Side-chain substitutions in a minibinder

The target is the reductase component of 4-hydroxyphenylacetate 3-monooxygenase from Bacillales.

Target sequence: MDDRLFKTAMSKFTTGVTVVTTEWENEVHGMTANAFMSVSLDPKLILVSIDNKARMKAVIEQSGSFAISILAEGHEDVSMHFARQKEKEDLALTTFAGVPTVDGAIATIVCDLHDTSLQGDHTLFIGRVKDVAVTDQSPLVYYQGSYKKI

Starting binder: GYSEVFNFLRSVKGMSPEEVLEKLKYYEEKYGIKVYKDKDDDGKTYVEVEFDSDEFDDDDEKNYDSLVSNVPGFEGYDRFPGDGDASVRYFF

All structures and binding outcomes here are computed predictions, not measurements.

Q: Compared with the starting design, is the binder substitution Asp83→Thr predicted to improve binding?

A: No, predicted binding declines. The loop aspartate hydrogen-bonds to target His122 despite lying near the negative charge of target Asp51. Threonine loses that bond and only grazes target Thr32 and Asp51. The starting design remains the running best, which is replaced only if a candidate beats it.

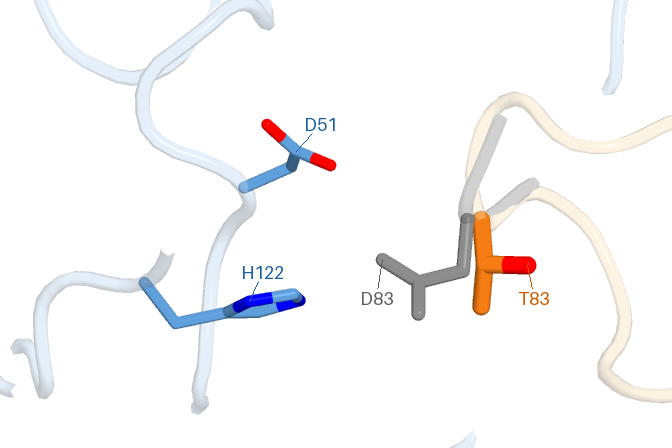
Asp83→Thr, with the old side chain gray, the new one orange, and target Asp51 and His122 blue. Only one of the repeated predictions is pictured each time, with dashes for its possible hydrogen bonds; the text counts only contacts that most of the models share.

Q: True or false: Asp83→Leu is expected to outperform the running best.

A: False, it is expected to underperform. Leucine merely brushes target Ser49, Asp51 and His122. Both replacements lose the histidine hydrogen bond, suggesting that it outweighs the nearby repulsion.

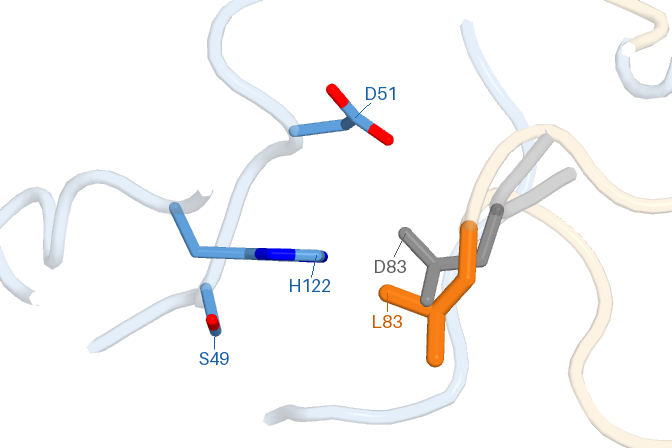
Asp83→Leu beside target Ser49, Asp51 and His122.

Q: Should Glu50→Tyr be considered a predicted gain in binding?

A: No, it is a large predicted loss. This strand glutamate forms a salt bridge with target Lys7, and the tyrosine candidate cannot be placed reliably on the target. Lost charge pairing or added bulk may be responsible.

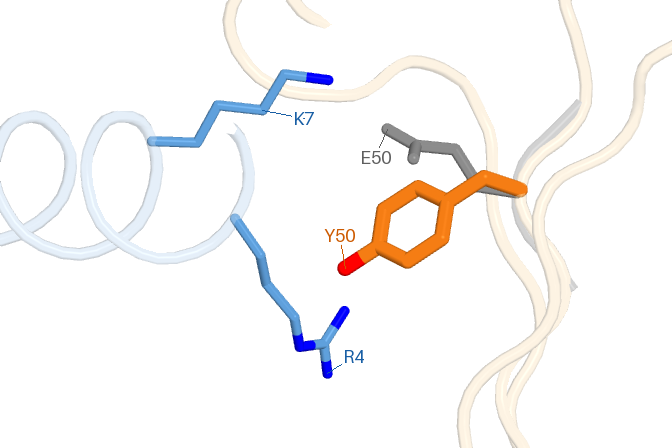
Glu50→Tyr laid onto the earlier design's pose, with target Arg4 and Lys7.

Q: Against the running best, does Asp54→Lys improve modelled binding?

A: No, modelled binding is on a par. Lysine turns this loop's repulsion with target Asp51 into a salt bridge, but binder Asp52 loses its bridge to target Lys53. The effects may cancel.

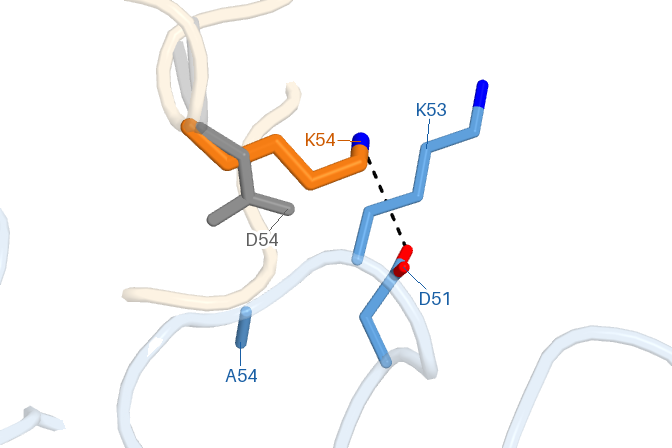
Asp54→Lys beside target Asp51, Lys53 and Ala54.

Q: True or false: Glu61→Ile is predicted to outperform the running best.

A: True, it is predicted to bind better. This helix position gives up a salt bridge to target Arg84, and isoleucine rests against both that residue and target Lys86. Their long hydrocarbon stems plausibly suit a nonpolar neighbor. Ile61 is carried forward in the running best.

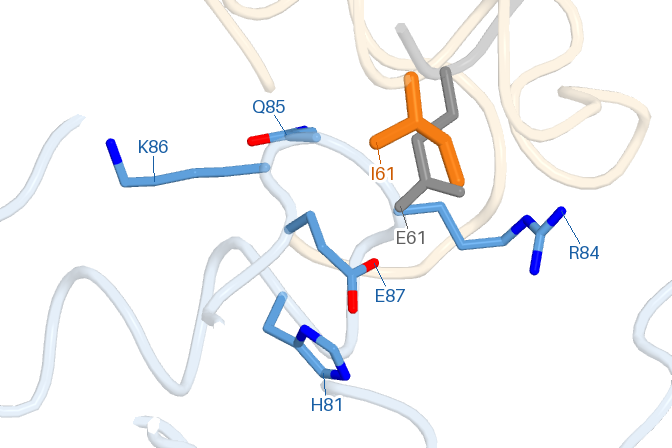
Glu61→Ile with target Arg84, Gln85, Lys86 and their neighbors.

Q: Should Asp78→Ser count as a gain in computed binding?

A: No, the computed effect is neutral. Serine loses a hydrogen bond to target Gln85, while the loop backbone keeps its bond to target Tyr142. The aspartate side chain seems dispensable.

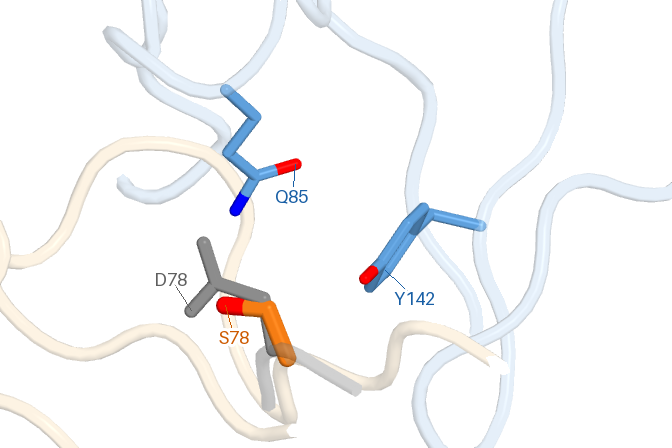
Asp78→Ser beside target Gln85 and Tyr142.

Q: Does the Pro81→Ile candidate have better predicted binding than the running best?

A: No, predicted binding declines. The loop proline nestles against target Thr32, Asn34 and Tyr142. Isoleucine keeps these contacts and adds target Ala83, so contacts do not explain the decline. Proline's ring may hold the loop in a useful shape.

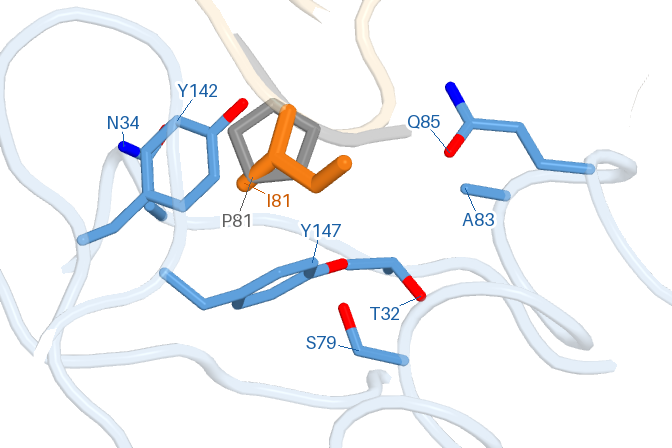
Pro81→Ile with target residues including Thr32, Asn34, Ala83 and Tyr142.

Q: True or false: Phe56→Val is expected to bind better than the running best.

A: False, it is expected to bind less well. The loop's backbone hydrogen bond to target Arg84 survives, but binder Ile61 loses contact with target Lys86. The aromatic ring may help position this part of the binder.

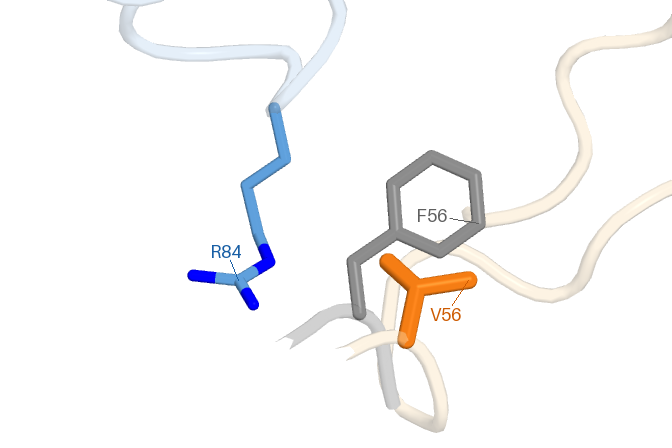
Phe56→Val beside target Arg84.

Q: Is Ala86→Thr a predicted gain-of-binding substitution?

A: No, predicted binding falls sharply. The loop alanine lies against target Gln85, and with threonine no dependable bound arrangement emerges. There may be room for little more than a methyl group.

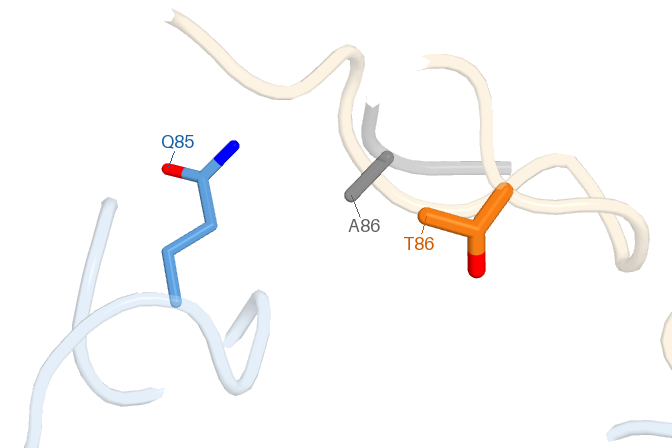
Ala86→Thr beside target Gln85.

Q: Compared with the running best, does Phe56→Glu improve computed binding?

A: No, computed binding declines steeply. Phenylalanine bonds to target Arg84 through its backbone, and the glutamate candidate's placement is uncertain. Together with the valine result, this suggests a structural role for the large nonpolar ring that a charged group fills especially poorly.

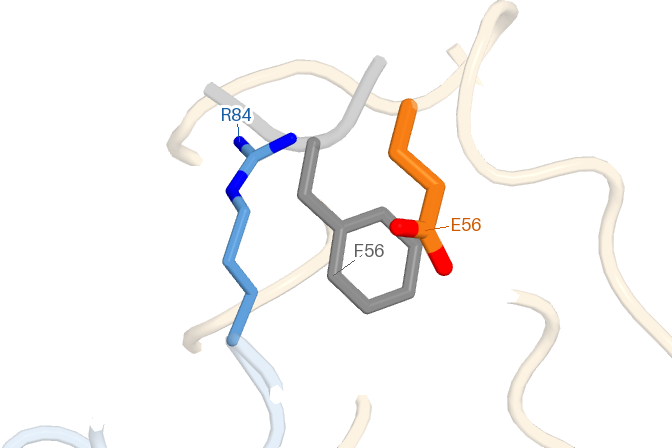
Phe56→Glu beside target Arg84.

Q: True or false: Ala86→Ile is predicted to outperform the running best.

A: False, it is predicted to fall far short. Where alanine touches target Gln85, isoleucine yields no trustworthy model of the complex. Polar and nonpolar replacements both fare badly, which points to their size or branching.

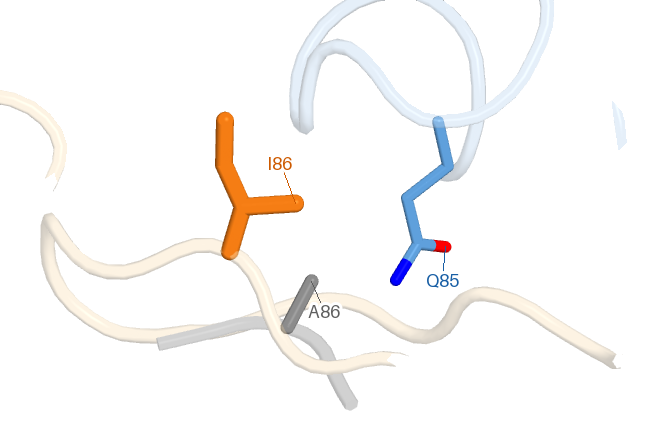
Ala86→Ile beside target Gln85.

Q: Should Pro81→Leu be considered a gain in modelled binding?

A: No, it loses modelled binding. Leucine retains proline's partners, reaches target Val17 and Ala33, and adds a backbone hydrogen bond to target Asn34. As with isoleucine, extra contact does not help, again suggesting that proline's rigidity matters.

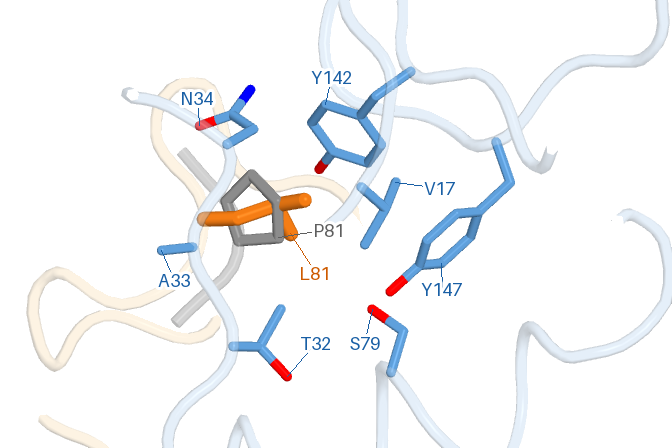
Pro81→Leu with target residues including Val17, Thr32, Ala33, Asn34 and Tyr142.

Q: Does Arg79→Trp improve predicted binding over the running best?

A: Yes, predicted binding improves. The loop arginine touches target Lys7 and hydrogen-bonds to target Thr8, but sits near the positive charge of target Arg4. Tryptophan lies along target Lys7, Thr8 and Ser11, and being uncharged probably suits this basic helix. Elsewhere, binder Tyr77 gains a hydrogen bond to the backbone of target Gln144, while binder Asp85 loses its salt bridge to target Lys7. Trp79 joins Ile61 in the running best.

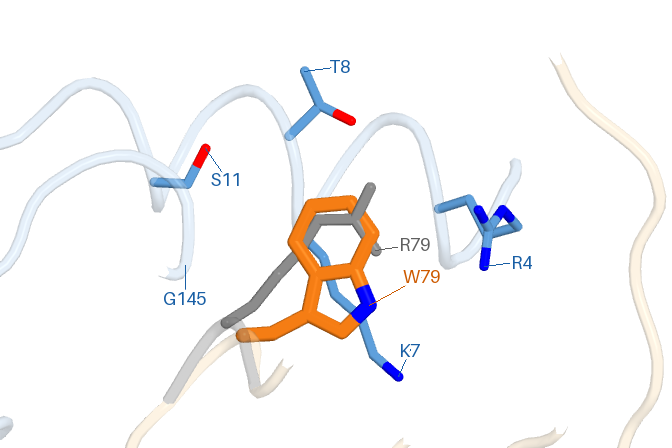
Arg79→Trp with target Arg4, Lys7, Thr8, Ser11 and Gly145.

Q: True or false: Asp54→His is expected to outperform the running best.

A: True, it is expected to bind better. In the running best, aspartate only skims target Lys53, Ala54 and Arg84. Histidine settles against target Asp51, Lys53 and Ala54 and hydrogen-bonds to that aspartate. Unlike lysine it is mostly neutral, which may suit a patch bearing both charges. Binder Asp85 regains its bridge to target Lys7, though binder Ser53 loses a backbone hydrogen bond to target Arg84, and binder Asp65 a salt bridge to target Lys86. His54 is carried forward too.

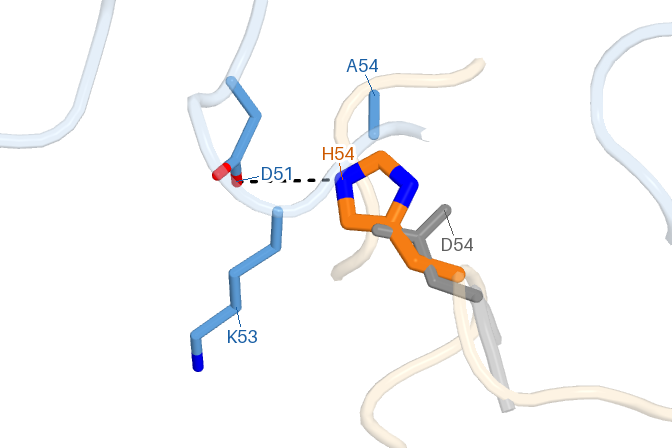
Asp54→His beside target Asp51, Lys53 and Ala54.

Q: On this running best, should Asp78→Ser be considered a predicted gain in binding?

A: No, the predicted effect is again neutral. This time serine preserves the hydrogen bond to target Gln85 as well as the backbone bond to target Tyr142. A negative charge appears unnecessary here, though Asp78 stays.

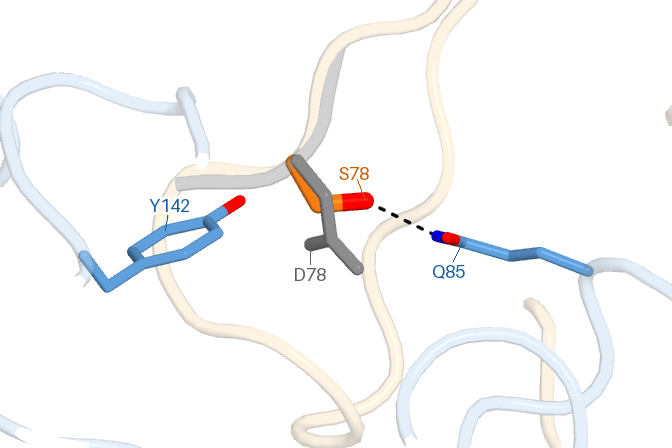
Asp78→Ser with target Gln85 and Tyr142.

Q: Against the running best, does Ile61→Tyr improve modelled binding?

A: No, modelled binding declines greatly. Tyrosine hydrogen-bonds to target Arg84 but gives up isoleucine's contact with target Lys86, and binder Ala86 parts from target Gln85. The bulky ring may disturb the fit. As with glutamate, a polar bond to the arginine seems less useful than compact nonpolar contact.

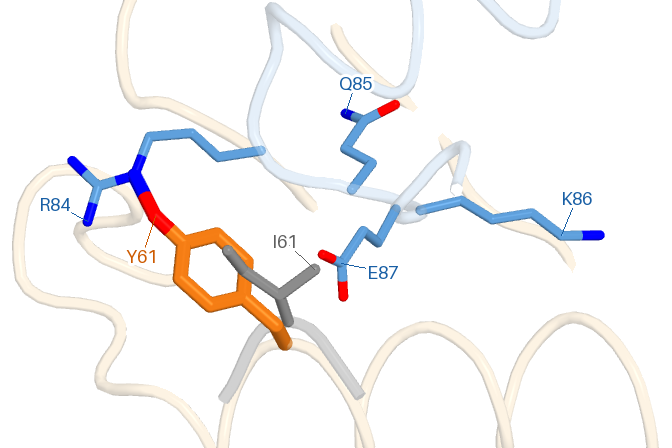
Ile61→Tyr with target Arg84, Gln85, Lys86 and Glu87.

Q: True or false: Trp79→Pro is predicted to outperform the running best.

A: False, the two are predicted to tie. Proline keeps contact with target Lys7 but not Thr8 or Ser11, while binder Asp65 regains its bridge to target Lys86. Tryptophan's advantage over arginine may therefore owe more to removing charge than to adding surface. Trp79 stays.

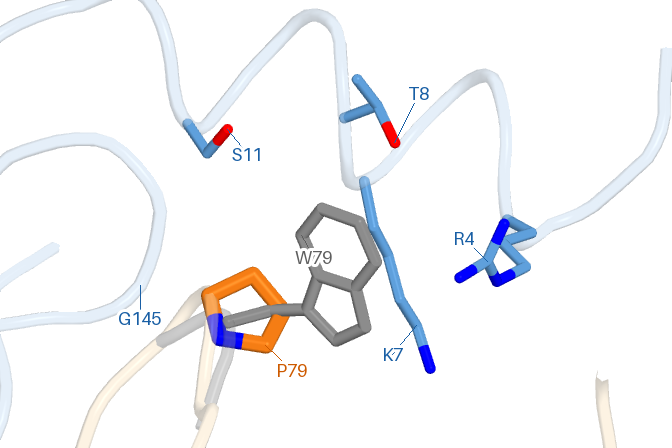
Trp79→Pro with target Arg4, Lys7, Thr8, Ser11 and Gly145.

Q: Should Tyr64→Phe count as a gain in computed binding?

A: No, computed binding is about the same. Either ring at this helix position leans on target Gln85, so the hydroxyl appears to add little. Tyr64 stays.

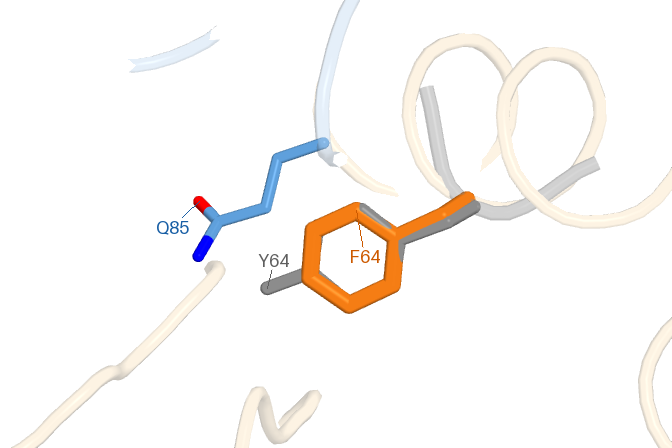
Tyr64→Phe beside target Gln85.

The best design overall carries Asp54→His/Glu61→Ile/Arg79→Trp. It is predicted to bind far better than the start, with a confidently modelled interface.

Final binder: GYSEVFNFLRSVKGMSPEEVLEKLKYYEEKYGIKVYKDKDDDGKTYVEVEFDSHEFDDDDIKNYDSLVSNVPGFEGYDWFPGDGDASVRYFF

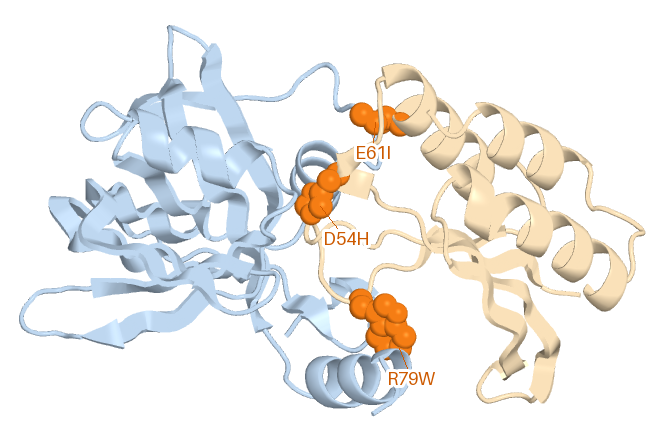
The final complex, with the target pale blue, the binder pale orange, and the substituted side chains His54, Ile61 and Trp79 as orange spheres.

Along the target helix bearing Arg4 and Lys7, the predictions favor keeping binder Glu50 and placing an uncharged residue, tryptophan or proline, at binder position 79. Binder Asp38, Glu48 and Asp85 also form salt bridges there, though no candidate tests them. Against target Arg84 to Lys86, they favor a binder with compact, nonpolar Ile61, small Ala86 and aromatic Phe56, and accept either ring at position 64. Near target Asp51 and His122, they favor hydrogen bonds from binder His54 and Asp83. Beside target Tyr142, they prefer binder Pro81 and allow aspartate or serine at position 78.

In the binder, the predictions argue against arginine at 79, tyrosine at 50 or 61, branched side chains at 86, and the tested replacements of Phe56, Pro81 and Asp83, even where a substitution adds contact with the target.